Interviewer: The target is a KOW domain-containing protein from Clostridium, possibly a single domain: MKVGDKIWLRKYIGRSGHIIETTIKSIGRKYITVECLPKKKFYIENLQQKDGCGISDFLIRDIKQYVEREKRRKKVNKLLRFNWKRLNADDLEQILNILSNYKEEN

The starting antibody Fv is: VH: EVQLVQSGAEVKKPGSSVKVSCKASGGSLRYSSISWVRQAPGQGLEWMGGIVILIRNTNYAQKFQGRVTITADESTSTAYMELSSLRSEDTAVYYCARYSIRPDPKVISWGQGTLVTVSS VL: NFMLTQPHSVSESPGKTVTISCTRSSGSIRSDLVYWYQQRPGSAPTTVIYRNDQRPSGVPDRFSGSIDSSSNSASLTISGLKTEDEADYYCQSDTDDGTIEVFGGGTKLTVL

A model of the two together, with the target as the first chain:
């Protein structure tokens, strides 16, 4: 990681997040700054914004990995909101067969 | 607590180079920034440059750009500062100092210093 | 690019209080954190204040740091002065992007 490298910013405006492609502007002894937000500092260790609270901005080095994680999270959320009562017995039995292969955590 | 132990005093001729080492004990340098600061006899502290170990990023003071090289070896927990084209005015005690790059407040540690004497 | 200006020397009697100033020439003193280092003769520097006003473990509570936005300065205050406090004191702060480390010129404290 060096000045001028491509990097991505996950910027939150309220609850909405946006991914912005940018470049590293400076690297100090604790902080990174990026060209699109040159006044905002990000910790080198974890890429989180300095002095953030609640939903904070952060930098992303590996955009492909991040996009894949977000796809998986959205699928999980869709499953959690799904009305399972609408499934027929055959579909529910298939789901139960899949679940039988997993160890209970409780 | 991380302790910094520097290499021993050196006597050098003008035009030569010196490489000072700074070894961390009691911890890893991985999440550290190592700064190099010198002090000429009777003078104040003068920053030369530093390295962020995790990402191997270096920053140098403009005065030393082109003459100083700062490196690190994580396997030995050791940082190095090399100063080339030595002059008599480079006679000084050279210190390393460790800063944490973790978000939490951390105590800044100083090495014991390395006297480099440049004489004919 | 800024300078940190300290008085060249200060002196005070044992048991009294001294304040060492550190004035930033351009930009705000609050743009980054201020550190204070003590250097006794013949010794390496040690940290007496970090992050403006925090004391490392082992530093007596008679050492304190403060920031004054109106004078654009940081201050090191030492109360109950002891003869062992006789040393050089340096303030230090980074440029806003953290790429340059700026040291004050140093202050020689004499305890008479």

How does it sit?

Designer: All structures and binding verdicts here are predictions from modelled interfaces, not measurements. H: and L: mark the heavy and light chains, target residues have no prefix, and each chain is numbered sequentially.

R29 forms salt bridges with L:D94 and L:E101, hydrogen-bonds to L:Q92 and H:Y99, and rests against H:S33 and H:V52. CDR-H2 meets I27 and I44, while CDR-H3 covers Y43 through E45. This design is our first reference.

Interviewer: What does H:S33V/L:D32S do?

Designer: H:S33 in CDR-H1 lies against R29, and L:D32 in CDR-L1 grazes K41. The mutant is expected to be a weaker binder. It has no reliable pose, and neither edit can be singled out.

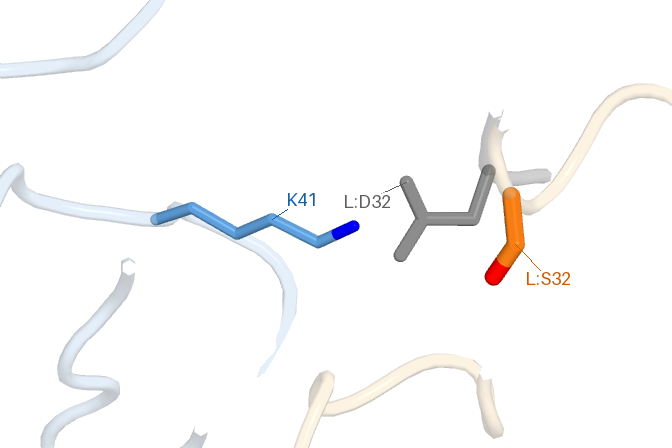
L:D32S overlaid on the reference pose near K41, with the old side chain gray, the new one orange and target residues blue. Each close-up shows one of several predicted models, with close polar atoms joined by dashes; the description keeps to bonds found in a majority of the models.

Interviewer: And L:D94T, in CDR-L3?

Designer: That aspartate pairs with R29. Computed binding goes down. The mutant cannot be placed confidently, but losing the charge opposite the arginine is a likely cause.

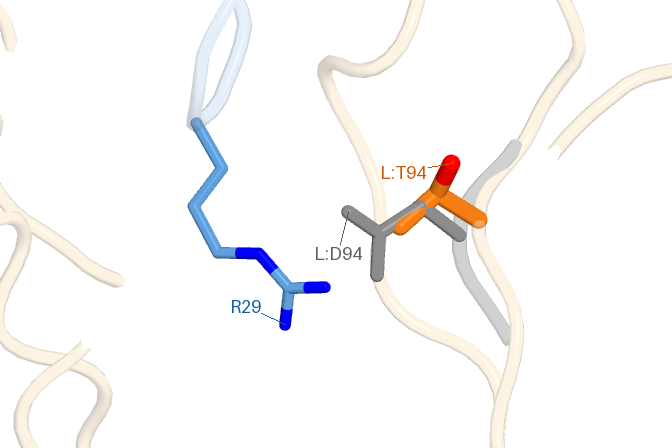
L:D94T beside target R29.

Interviewer: What about L:L33D?

Designer: This CDR-L1 leucine has no consistent target contact. The modelled interface improves, making this mutant the reference. The aspartate only brushes K30 and Y31, but L:D32 and L:D94 gain salt bridges to K30, and H:S33 hydrogen-bonds to the R29 backbone. Extra negative charge probably helps the loops settle against this basic patch.

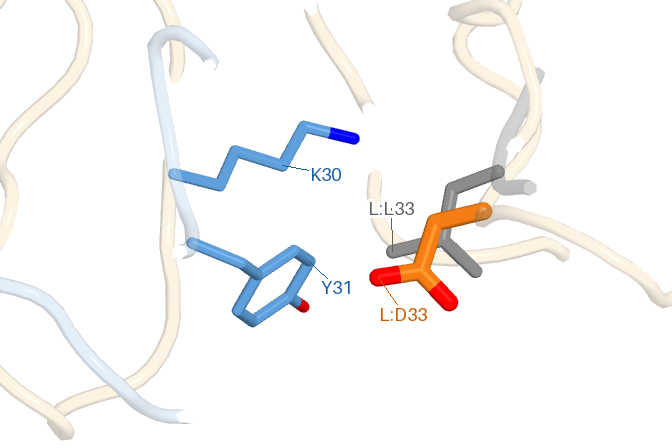
L:L33D with target K30 and Y31.

Interviewer: How does H:S33F fare?

Designer: The serine now both touches R29 and bonds to its backbone. Computed binding drops sharply, and no dependable pose emerges. A phenyl ring cannot make that bond and probably crowds the arginine.

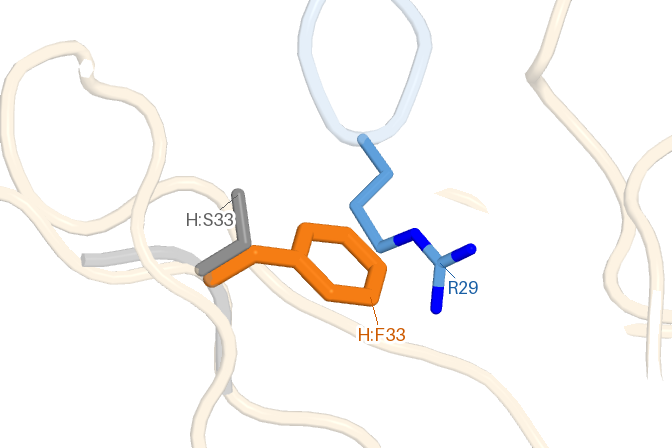
H:S33F beside target R29.

Interviewer: Suppose we make H:P103K/L:D33T.

Designer: H:P103 in CDR-H3 skims E45 and N46, as L:D33 does K30 and Y31. The pair is predicted to be harmful. The lysine lies against Y43, while the threonine has no lasting contact. Both edits make the binder more positive, which may suit this basic target poorly, but their effects cannot be separated.

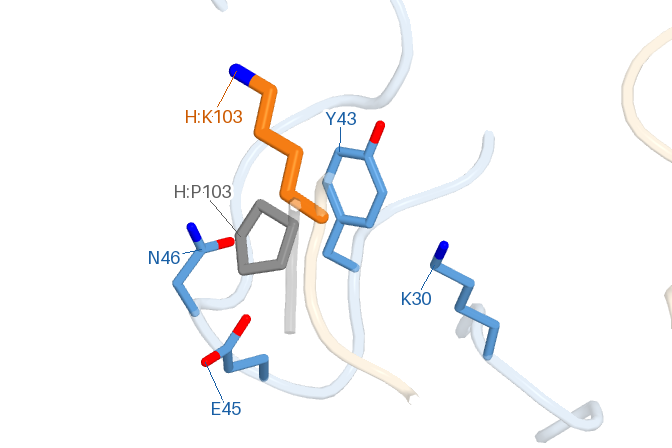
H:P103K with target K30, Y43, E45 and N46.

Interviewer: What happens with L:D32N?

Designer: L:D32 has a salt bridge to K30. The modelled interface deteriorates. Asparagine hydrogen-bonds to K41 instead, and L:D94 also loses K30. Since the shape hardly changes, charge seems to be what matters.

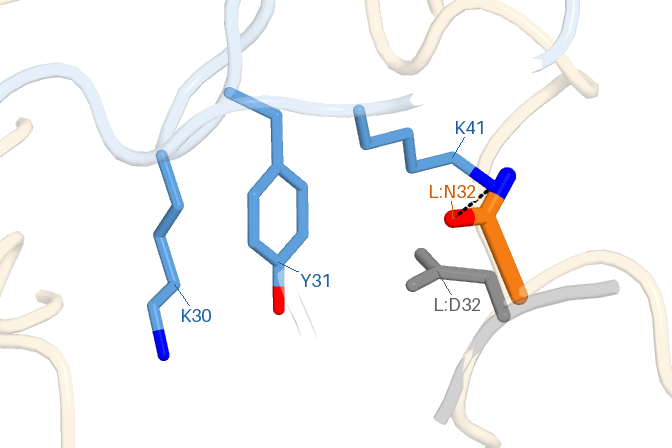
L:D32N with target K30, Y31 and K41.

Interviewer: And L:D94I?

Designer: In the reference, this aspartate bridges to both R29 and K30. A weaker binder is expected. Isoleucine touches R29 but cannot balance its charge, and the bridge from L:D32 to K30 disappears too. Together with the threonine result, that argues for an acid here.

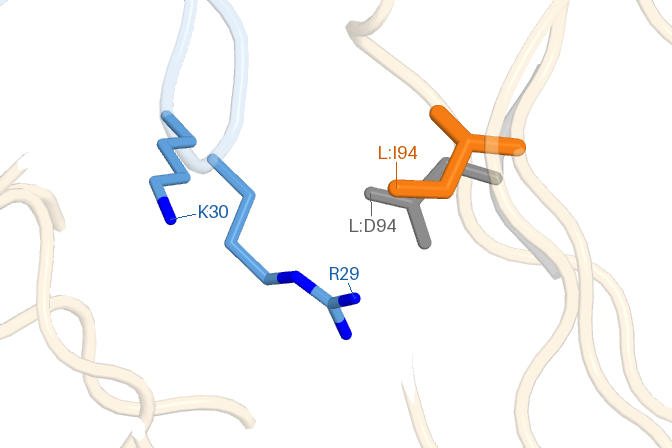
L:D94I with target R29 and K30.

Interviewer: What does L:D32S do alone?

Designer: It again replaces a salt-bridge partner of K30, and computed binding falls. Serine only just reaches K41, and L:D94 lets go of K30, as it does with asparagine. The two acids appear to hold that lysine cooperatively.

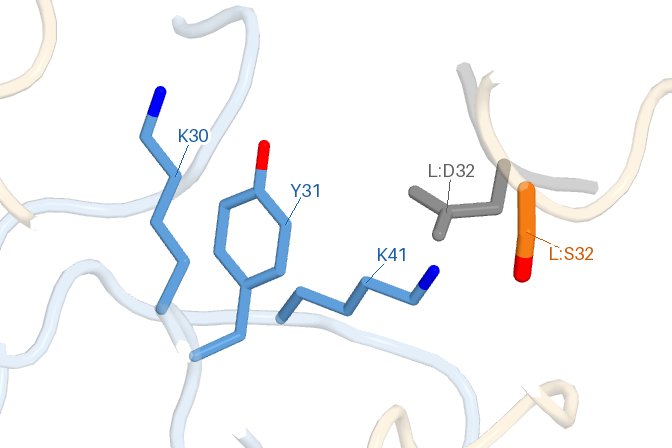
L:D32S with target K30, Y31 and K41.

Interviewer: How about H:P105D/H:K106D, in CDR-H3?

Designer: Neither original residue contacts the target consistently. This mutant is expected to be a stronger binder and becomes the reference, retaining L:L33D. H:D105 bonds to K30 through its backbone, as does H:R102, and H:D106 takes over the K30 salt bridge from L:D32 and L:D94. The loop plausibly offers the lysine a better site, though neither edit earns the credit alone.

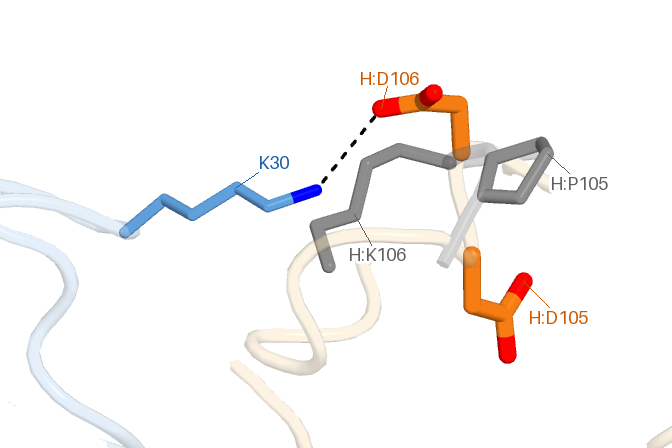
H:P105D/H:K106D with target K30.

Interviewer: What comes of L:G98D?

Designer: This CDR-L3 glycine lightly touches G28 and R29. Computed binding is about level, so the reference stays. The aspartate meets G28 and Y31 and hydrogen-bonds to the backbone from R29 through Y31. However, L:D33 loses a salt bridge it has by now formed with K50, which may offset those gains.

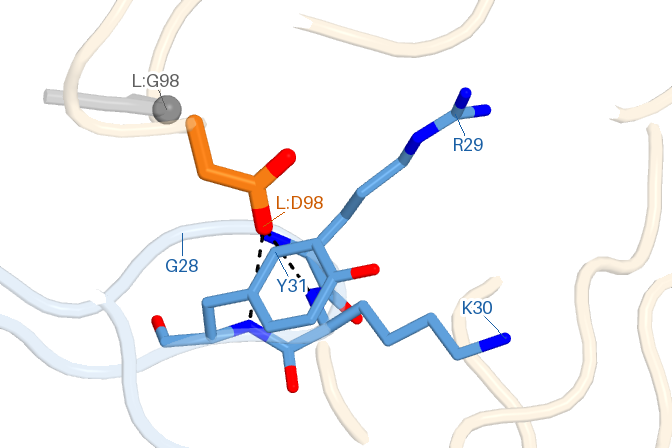
L:G98D with target G28, R29, K30 and Y31.

Interviewer: And H:S33L/H:I55L?

Designer: H:S33 holds the R29 backbone, while H:I55 in CDR-H2 nestles against M1, I27 and I44. The modelled interface deteriorates severely, leaving no credible pose. Crowding at H:33 would fit the phenylalanine result, but H:I55L may contribute.

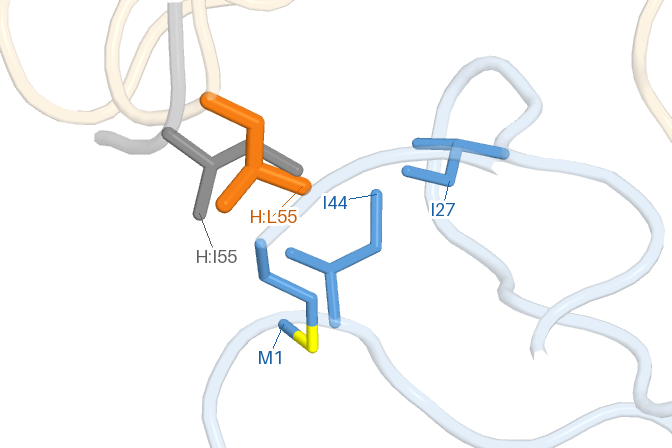
H:I55L with target M1, I27 and I44.

Interviewer: What does L:D33P change?

Designer: It removes the aspartate paired with K50. The edit is predicted to be harmless but no better, and is not kept. Proline makes no persistent contact, and L:S31 loses a backbone bond to K41. Perhaps this acid matters less now that CDR-H3 holds K30, or the earlier benefit comes partly from removing leucine.

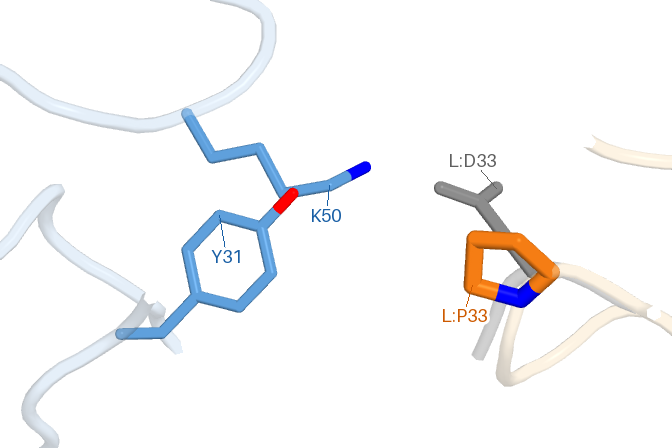
L:D33P with target Y31 and K50.

Interviewer: How does L:G98F compare?

Designer: The glycine makes only glancing contact with G28 and R29. Here computed binding goes down, although the ring lies against Y31, T33 and K41. The contacts do not explain the loss.

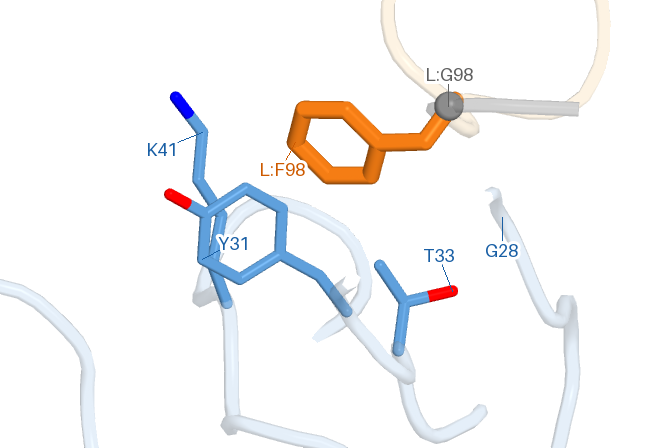
L:G98F with target G28, Y31, T33 and K41.

Interviewer: What about H:Y99L?

Designer: This CDR-H3 tyrosine rests against R29 and K30. The edit is predicted to be helpful and joins the reference. Leucine keeps both contacts, and neighbouring H:S100 gains a backbone hydrogen bond to K30. The smaller side chain may let the loop close around the lysine.

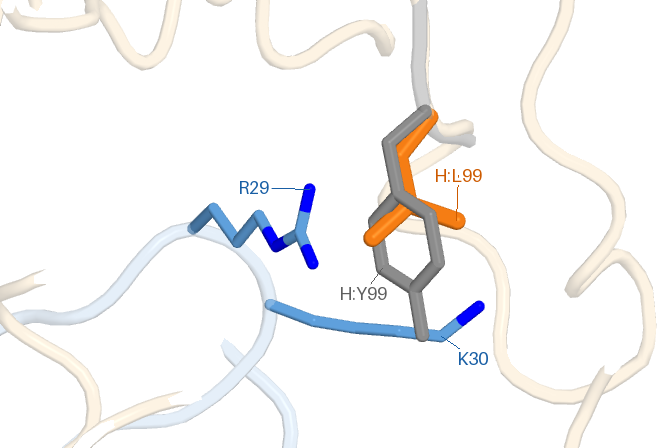
H:Y99L with target R29 and K30.

Interviewer: And H:S33Y?

Designer: The serine still touches R29 and bonds to its backbone. The mutant is expected to bind more weakly. Tyrosine keeps the contact without the bond, and L:E101 no longer fits closely against R29. A hydroxyl on so large a side chain apparently cannot stand in for serine's.

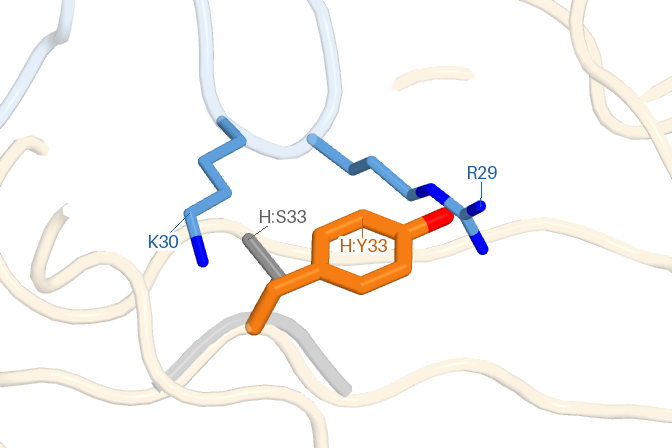
H:S33Y with target R29 and K30.

Interviewer: What follows from H:S35I/H:P103A?

Designer: H:S35 in CDR-H1 scarcely reaches R29, and H:P103 now sits against Y43 and E45. The modelled interface gets worse. Isoleucine remains marginal, while alanine keeps Y43 and bonds to E45 through its backbone. L:D94 switches from R29 to K41, and H:Y31 leaves E45. Disturbing the R29 site may be the cost, though either edit could be responsible.

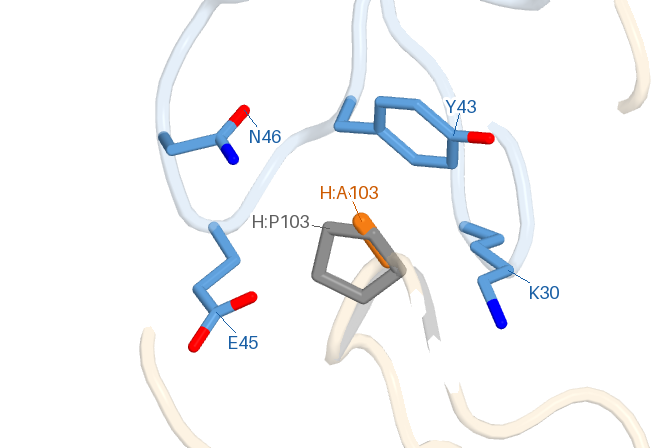
H:P103A with target K30, Y43, E45 and N46.

Interviewer: How does H:I101Y fare?

Designer: This CDR-H3 isoleucine leans on E45. The edit is predicted to be harmful. Tyrosine reaches K30, I44 and E45, but H:S100, H:R102 and H:D105 all lose their backbone bonds to K30. The ring probably disrupts the loop's hold on the lysine.

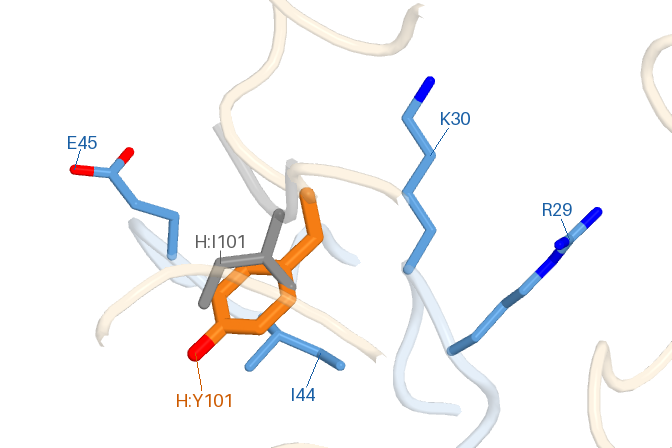
H:I101Y with target R29, K30, I44 and E45.

Interviewer: Which design ranks highest overall?

Designer: The one carrying H:Y99L/H:P105D/H:K106D/L:L33D: VH: EVQLVQSGAEVKKPGSSVKVSCKASGGSLRYSSISWVRQAPGQGLEWMGGIVILIRNTNYAQKFQGRVTITADESTSTAYMELSSLRSEDTAVYYCARLSIRPDDDVISWGQGTLVTVSS VL: NFMLTQPHSVSESPGKTVTISCTRSSGSIRSDDVYWYQQRPGSAPTTVIYRNDQRPSGVPDRFSGSIDSSSNSASLTISGLKTEDEADYYCQSDTDDGTIEVFGGGTKLTVL

It is expected to be a far stronger binder than the start, with moderate confidence in its modelled interface.

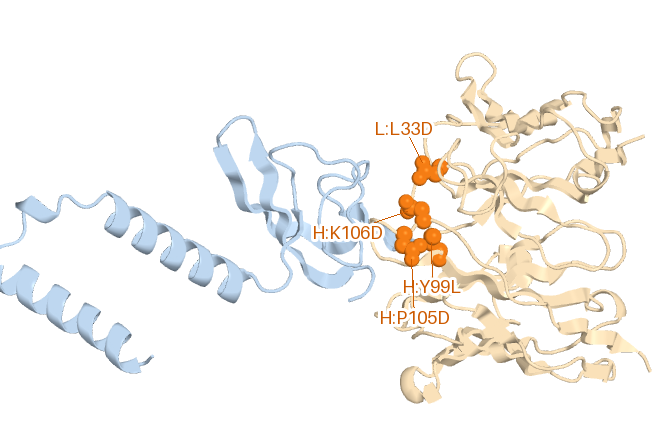
The whole final complex, with the target pale blue, the binder pale orange and side chains that differ from the start as orange spheres.

Interviewer: So what does this target want from a binder?

Designer: The predictions favor snug, acidic sites for R29 and K30. For R29, that means acids at L:94 and L:101, glutamine at L:92 and a small hydrogen-bonding serine at H:33. For K30, they favor the H:D105/H:D106 pair and leucine over tyrosine at H:99, with the CDR-H3 backbone free to bond to the lysine. Aspartate is also preferred at L:32, which ends up paired with K41.

Around that core, H:V52 and H:I55 supply nonpolar contact with I44 and I27, H:N57 and H:N59 bond to the I27 backbone, and H:I101 and H:P103 cover E45 and Y43. Several of these roles, like those of L:Q92 and L:E101, rest on modelled contacts alone.

The predictions argue against neutralizing L:D32 or L:D94, enlarging H:S33, or placing aromatic rings at H:101 or L:98. Touching more of the target does not by itself raise computed binding.